# Substitutions in a nanobody against a Ruminococcus DUF960 protein

A phenylalanine on a strand, offering both its ring and its backbone to a partner, marks this site on the DUF960 domain-containing protein from Ruminococcus. Nearby, a helical surface mixes hydrophobic and charged side chains.

Target sequence: MGYRFDGNKYITSGIEAEIPLAIQIMMFESLALMERKAGELDRLQVFRLTTTEKDGTFLLNIRHEQEIPEASMDFFMPVDAAINTKVYIIDDVDHVTMLLAEEY

Starting nanobody: QWQLVESGGGLVQAGGSLRLSCTASGFEFDLVWMGWYRQTAGNEREWVAFILLLGYAFYADSVEGRFTISRDNAKNTVYLQMNSLKPEDTAVYYCAATEPTDDPSDNPPYWGQGTPVTVSS

Structure prediction before any mutation:
């Protein structure tokens, strides 16, 4: 089987500073959706967050992807402020860490 | 493919309560993030509340402590319990749904038609 992501969950100070809590939890919840889609989870889960503005409203796109087995999916939600960054969730077996890609 | 139908709006006195419902059909509801938004004439839609897959709920500051969002996955329904209503809560209330997609050009979320709420003093 693939990685379980069942250890204690940690976030970095960069995540705490840049990513609203609702979106953090949404990304953790997306692991279950990826497992359903791909059949198993890779050790490294990648989230590409991009924001577009239309008619004064920000629309956040979260693209969740993994390499092996290859899979991706997108979510969209309205947000109050633009978020443009790349996030990892990594399973190190006894713990799970969410961090900005620039912190890796 | 999405159908979202809001209900439960109406006229209520300040200090009163209403419960809004949003019923979704045509998809796997337990895989959908749900939210409530509201809009007054001449203004943009304002976020009110959001509920995640496992039931974690988040609220705009203006409604926290007074409104409660909940979901019943068996009925494909999300609720907004609105207590201690103020005239400032007068708006058309919309539910919105976010679902994973393989086609990012679709640009969800999907919106219902809205249910009007009027709070009189």
């Amino acid at each position: 089987m693939g990685y379980r992501f069942d250890g204690n969950k940690y976030i970095t100070s960069g995540i705490e500073a840049e990513i609203p809590l609702a979106i953090q939890i949404m990304m953790f919840e997306s692991l279950a959706l990826m497992e359903r889609k791909a059949g198993e989870l890779d050790r490294l889960q990648v989230f590409r967050l991009t924001t577009t503005e239309k008619d004064g409203t920000f629309l956040l796109n979260i693209r969740h992807e993994q390499e092996i087995p290859e899979a991706s999916m997108d979510f969209f939600m309205p947000v109050d402020a633009a978020i443009n960054t790349k996030v990892y969730i990594i399973d190190d077996v006894d713990h799970v860490t969410m961090l900005l890609a620039e912190e890796y | 493919q999405w159908q979202l139908v809001e209900s439960g709006g109406g006229l209520v006195q300040a200090g009163g309560s209403l419960r809004l419902s949003c019923t979704a059909s045509g998809f796997e509801f337990d895989l959908v993030w749900m939210g409530w938004y509201r809009q007054t004439a001449g203004n943009e839609r304002e976020w009110v509340a959001f509920i995640l897959l496992l039931g974690y709920a988040f609220y705009a500051d203006s409604v926290e402590g007074r409104f409660t969002i909940s979901r019943d996955n068996a009925k494909n329904t999300v609720y907004l319990q609105m207590n201690s209503l103020k005239p400032e809560d007068t708006a058309v209330y919309y539910c919105a749904a976010t679902e994973p997609t393989d086609d990012p050009s679709d640009n969800p979320p999907y919106w219902g038609q809205g249910t009007p709420v009027t709070v009189s003093s």

All structures and outcomes here are computed predictions, untested by experiment. Numbering is sequential along each chain and follows no antibody scheme. Each candidate carries substitutions in the binder and is compared with the parent sequence, the best design so far.

1. The substitution p.Pro108Gly removes a CDR3 ring that rests on target Phe76. The complex is likely no tighter or looser than with the parent sequence, which stays. Gly108 only grazes target Leu59 and Phe76, suggesting that the proline's contact is worth little in this setting.

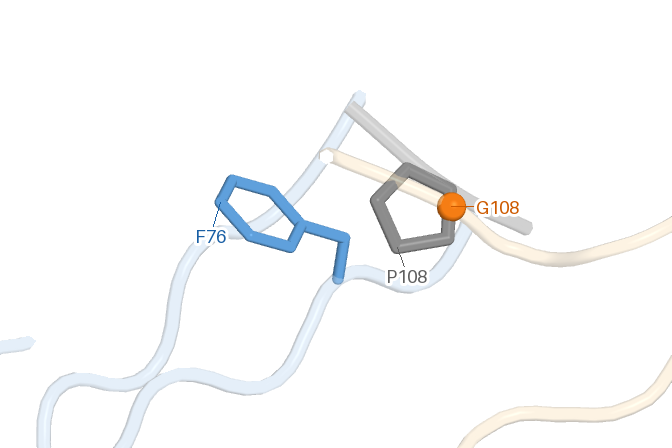
The p.Pro108Gly site beside target Phe76, with the old side chain gray, the new residue orange and the target blue. Each close-up shows one of several predicted models, with close polar atoms joined by dashes; some don't hold up in repeat predictions, and the text doesn't count them.

2. In CDR2, p.Leu52Met replaces a leucine lying against target Ala22 and Ile25. Predicted affinity holds steady, and the leucine is retained. Methionine keeps those neighbours and adds target Met26, so either hydrophobic chain seems to suit this patch.

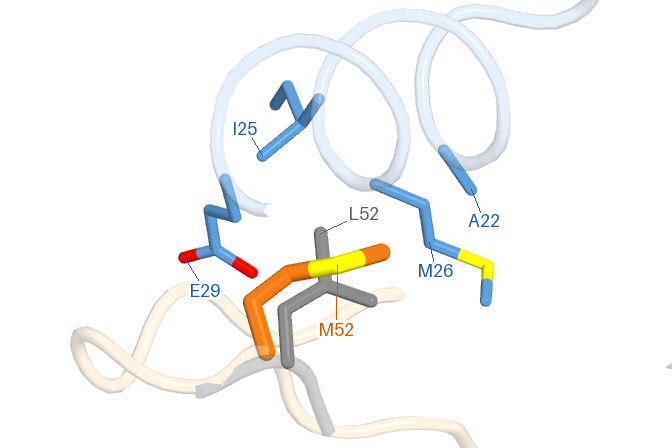
View of p.Leu52Met with target Ala22, Ile25, Met26 and Glu29.

3. Candidate p.Pro104Gly alters a CDR3 proline touching target Asp74. With glycine in place, modelled binding is weaker, and the change is dropped. The glycine backbone hydrogen-bonds to Asp74, but binder Thr101 and Pro108 lose their packing against target Asp74 and Phe76, respectively. Proline may be holding the loop in shape.

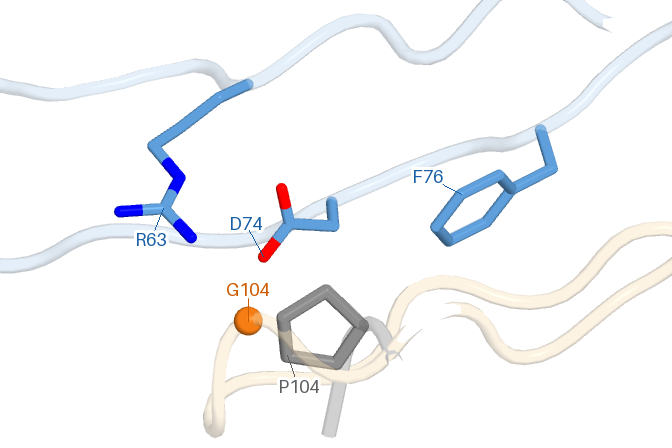
View of p.Pro104Gly with target Arg63, Asp74 and Phe76.

4. Also in CDR3, p.Pro100Asn replaces a proline nestled among target Leu33, Met73 and Phe75. It greatly weakens predicted binding and is discarded. Asparagine retains only Met73. A polar amide is probably a poor match for this hydrophobic surface, and the loop also loses proline's backbone restraint.

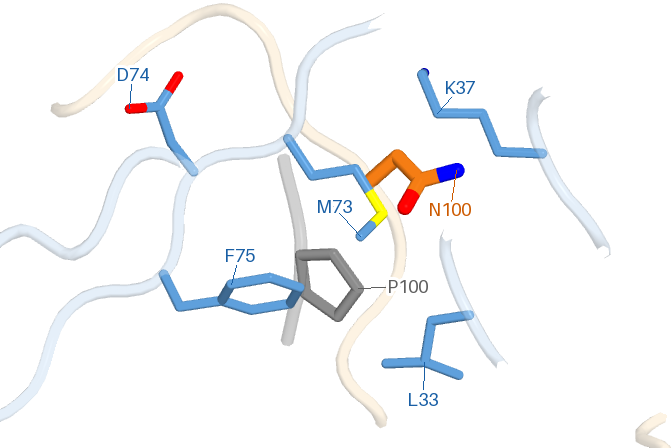
View of p.Pro100Asn with target Leu33, Met73 and Phe75.

5. The pair p.Asp30Glu/p.Pro108Tyr changes a CDR1 aspartate with no lasting target contact and the proline on target Phe76. Judged against the parent sequence, the computed hold is neither firmer nor looser, so neither is kept. Glu30 finds no stable partner, and Tyr108 merely brushes target Leu59 and Phe76, apparently making little use of its ring here.

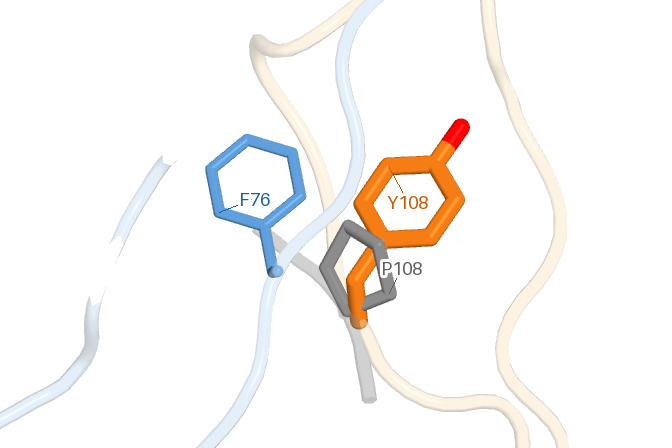
View of p.Pro108Tyr with target Phe76.

6. In p.Pro104Phe/p.Pro109Val, the first CDR3 proline sits against target Asp74, while the second skims target Leu59, Phe76 and Pro78. The resulting complex is likely looser, and both prolines stay. Phe104 contacts target Arg63 instead, and Val109 meets target Met77 and Pro78. Lost loop rigidity could outweigh this new packing, though the substitutions cannot be judged separately.

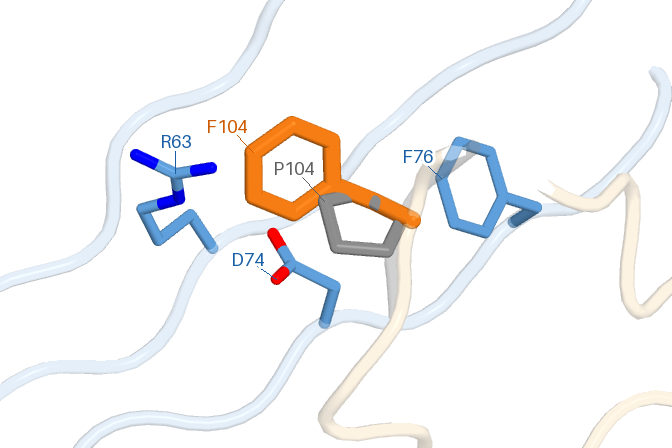
View of p.Pro104Phe with target Arg63, Asp74 and Phe76.

7. Candidate p.Tyr56Asn shortens a CDR2 residue leaning on target Ile25. Affinity is expected to hold steady, leaving the parent sequence in place. Asparagine hardly reaches Ile25, which suggests that the aromatic contact is dispensable in this background.

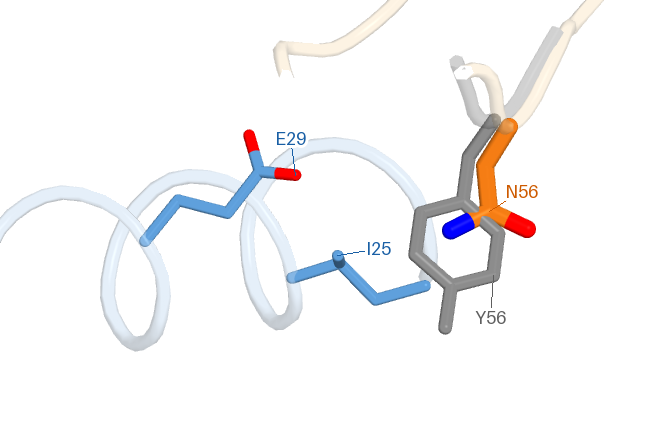
View of p.Tyr56Asn with target Ile25 and Glu29.

8. Nearby, p.Phe58Gly removes the CDR2 ring covering target Leu21 and Ala22. Predicted binding is weaker than for the parent sequence, so phenylalanine remains. Glycine makes no persistent contact, and binder Leu53 loses target Leu33. The likely cost is uncovered hydrophobic surface, despite a new contact between binder Tyr56 and target Ala22.

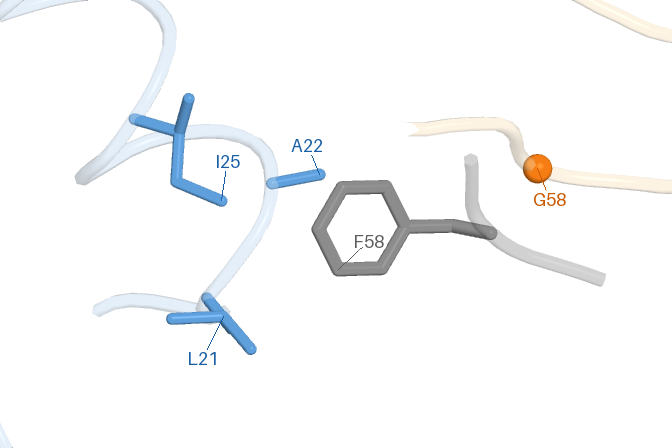
View of p.Phe58Gly with target Leu21, Ala22 and Ile25.

9. In CDR3, p.Thr98Glu/p.Glu99His replaces a threonine hydrogen-bonded to the backbone of target Phe76 and a glutamate lightly touching target Asp74 and Phe75. The pair leaves modelled binding about as it is and is not adopted. Glu98 keeps the hydrogen bond and lies against both phenylalanines, while His99 has no regular partner. Packing gained along the target helix may offset losses at target Met77 and Pro78.

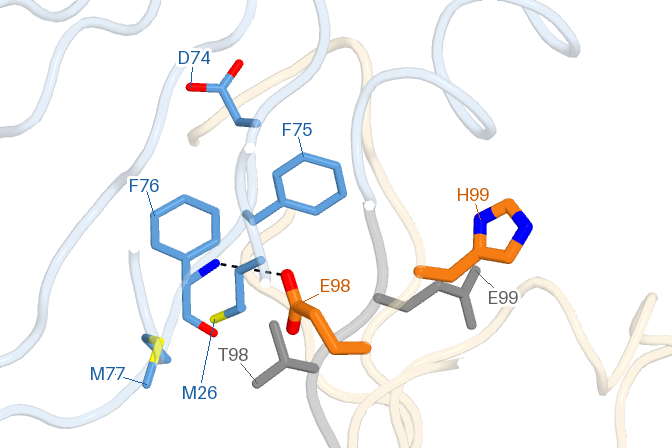
View of p.Thr98Glu/p.Glu99His with target Asp74, Phe75 and Phe76.

10. In CDR1, p.Leu31Asp replaces a leucine resting against target Leu33 and Arg36. The candidate's predicted hold is firmer, and it becomes the parent sequence. Aspartate still touches Leu33 and now forms a salt bridge with Arg36, while binder Trp111 picks up target Pro78. The gain plausibly comes from giving the arginine a charge partner without abandoning the adjacent packing.

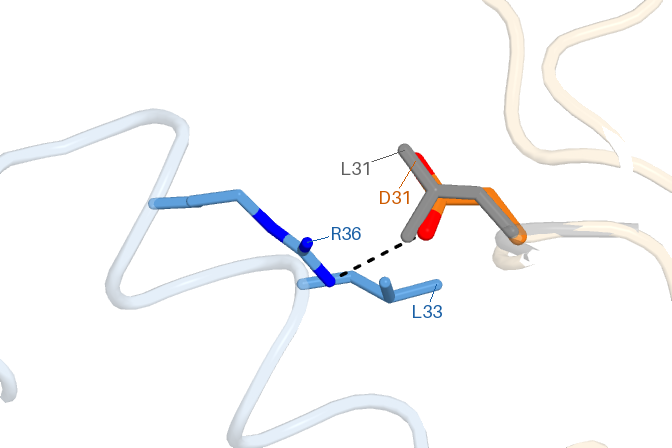
View of p.Leu31Asp with target Leu33 and Arg36.

11. Candidate p.Thr101Val alters a CDR3 residue that lies against target Asp74 and pairs with it backbone to backbone. The complex is likely about as tight as before, and threonine stays. Valine, similar in shape, preserves both the packing and the hydrogen bond, so the hydroxyl appears unnecessary.

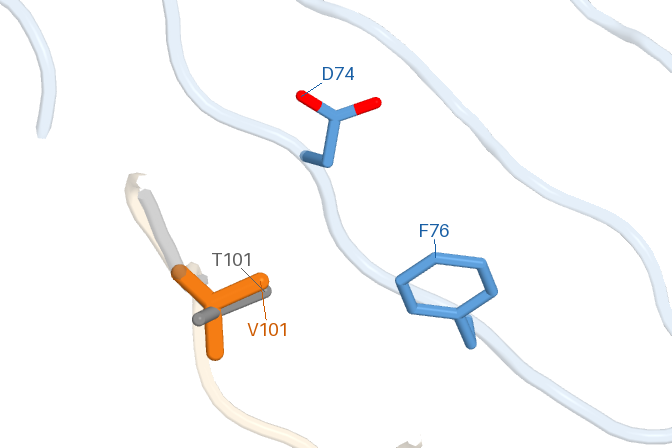
View of p.Thr101Val with target Asp74 and Phe76.

12. The substitution p.Thr98Ser trims a methyl from the threonine that contacts target Phe75 and Phe76 and hydrogen-bonds to the latter's backbone. Computed affinity holds steady, so the parent sequence stands. Serine gives up the packing but keeps the hydrogen bond, as glutamate does, hinting that this bond is the position's main contribution.

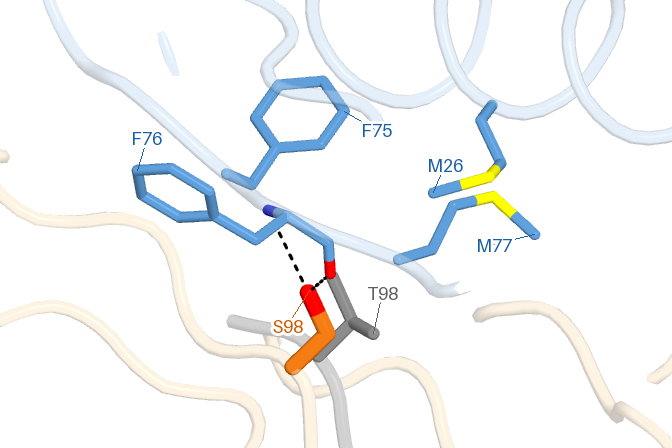
View of p.Thr98Ser with target Met26, Phe75, Phe76 and Met77.

13. The pair p.Phe50Ile/p.Pro100Ile changes a CDR2 ring on target Met26 and Met77 and the proline now touching target Leu33 and Met73. With both in place, predicted binding is weaker, and neither is carried forward. Ile50 scarcely reaches target Ala22, Met26 and Met77, whereas Ile100 keeps its neighbours and adds target Phe75. Lost aromatic packing, lost proline restraint or both could be responsible.

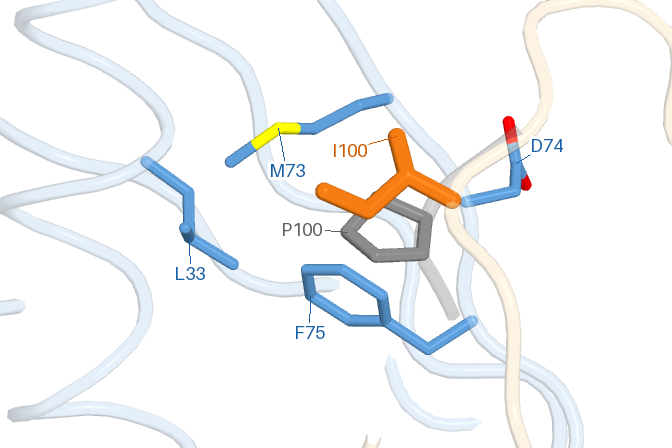
View of p.Pro100Ile with target Leu33, Met73, Asp74 and Phe75.

14. In CDR1, p.Trp33Ile replaces a tryptophan that spans target Met26, Leu33 and Phe75 and hydrogen-bonds to target Glu29. It strengthens modelled binding and joins p.Leu31Asp in the parent sequence. Isoleucine touches only Met26, so the local contacts do not explain the gain. A smaller side chain may let the nanobody settle differently: its framework Trp47 now meets target Pro78 and hydrogen-bonds to target Asp80, although its Tyr37 and Phe50 lose contacts.

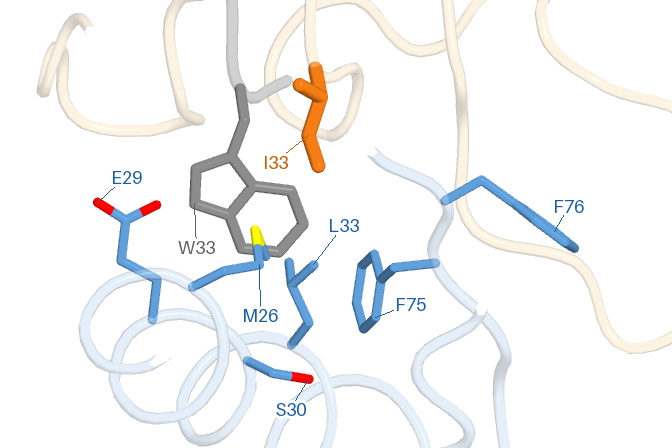
View of p.Trp33Ile with target Met26, Glu29, Leu33 and Phe75.

15. On this background, p.Pro108Gly again removes the proline resting on target Phe76. The candidate's computed hold is looser, and it is set aside. Glycine only skims target Leu59 and Phe76, just as in candidate 1. Those contacts cannot account for the different outcome, but the altered interface may depend more on packing here.

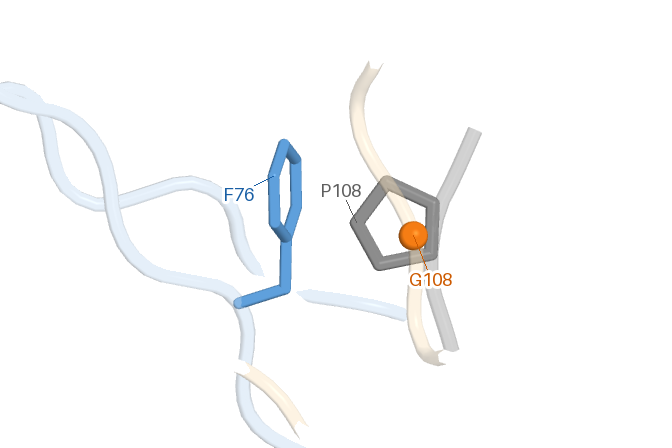
View of p.Pro108Gly with target Phe76.

16. Candidate p.Phe58Met replaces the CDR2 ring, which now bridges target Ala22, Met77 and Pro78. The complex is likely far looser, so phenylalanine is kept. Methionine holds on to Ala22 alone. Together with the glycine result, this suggests that the position needs a broad, rigid ring, with hydrophobicity alone being insufficient.

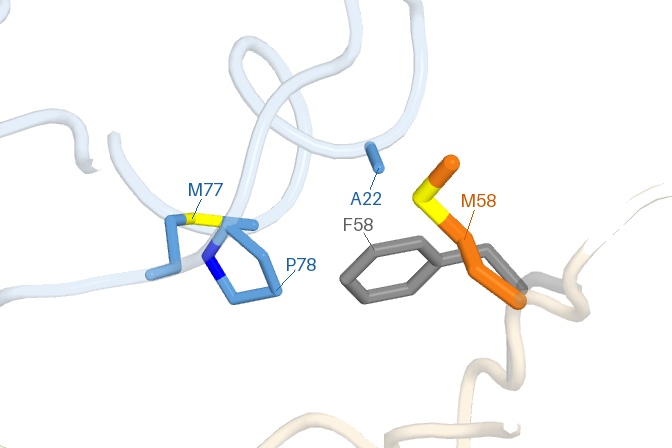
View of p.Phe58Met with target Ala22, Met77 and Pro78.

17. The pair p.Thr98Ser/p.Pro108Tyr changes residues that both lie against target Phe76, the threonine also bonding to its backbone. Affinity is predicted to rise, and both substitutions enter the parent sequence. Ser98 keeps the hydrogen bond, while Tyr108 settles against target Leu59 and Phe76 and makes a backbone hydrogen bond to target Lys54. Binder Ile33 also gains target Phe75 and Met77. Fuller packing around this strand may explain the gain, but neither substitution is tested alone on this background, so the credit belongs to the pair.

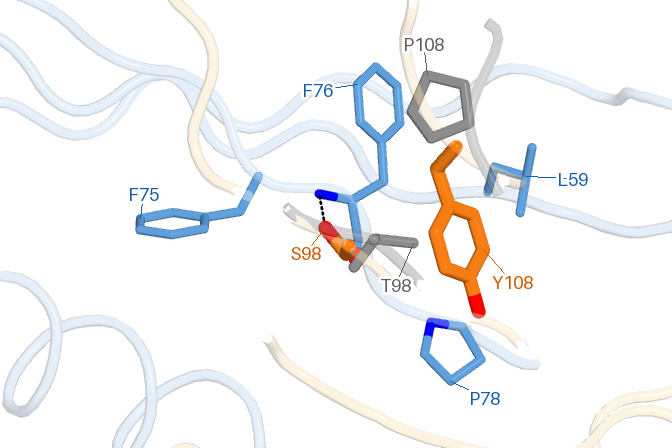
View of p.Thr98Ser/p.Pro108Tyr with target Leu59, Phe75, Phe76 and Pro78.

The best design overall is p.Leu31Asp/p.Trp33Ile/p.Thr98Ser/p.Pro108Tyr. It is predicted to bind far better than the starting nanobody, and its interface is modelled with confidence.

Final sequence: QWQLVESGGGLVQAGGSLRLSCTASGFEFDDVIMGWYRQTAGNEREWVAFILLLGYAFYADSVEGRFTISRDNAKNTVYLQMNSLKPEDTAVYYCAASEPTDDPSDNYPYWGQGTPVTVSS

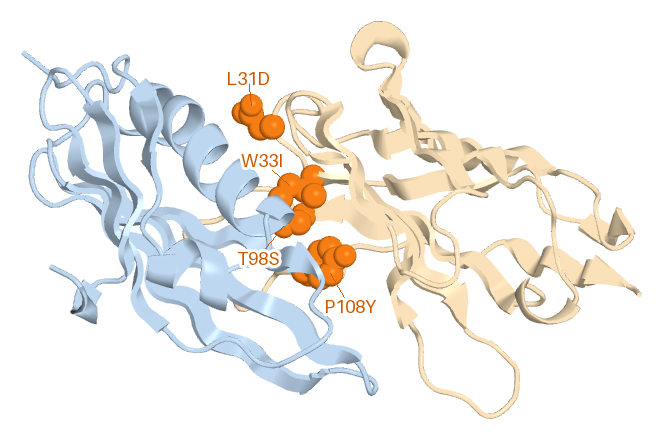
The whole final complex, with the target pale blue, the binder pale orange and the side chains that differ from the start as orange spheres.

The predictions favor a binder that covers the hydrophobic surface running from target Ala22, Met26 and Leu33 to Phe75 through Pro78, with acidic partners for the neighbouring positive charges. On the binder, that means phenylalanine at 58, isoleucine in preference to tryptophan at 33, and leucine or methionine at 52. Binder Asp31 pairs with target Arg36, and binder Asp102, never varied, pairs with target Lys37.

In CDR3, the favored design keeps hydrogen bonds from positions 98 and 101 to the target backbone, with some freedom of side chain. It also combines Ser98 with Tyr108, a benefit seen with Asp31 and Ile33 already present. The models argue against losing the ring at 58, replacing the prolines at 100 and 104, or placing glycine at 108 in the Asp31 and Ile33 background.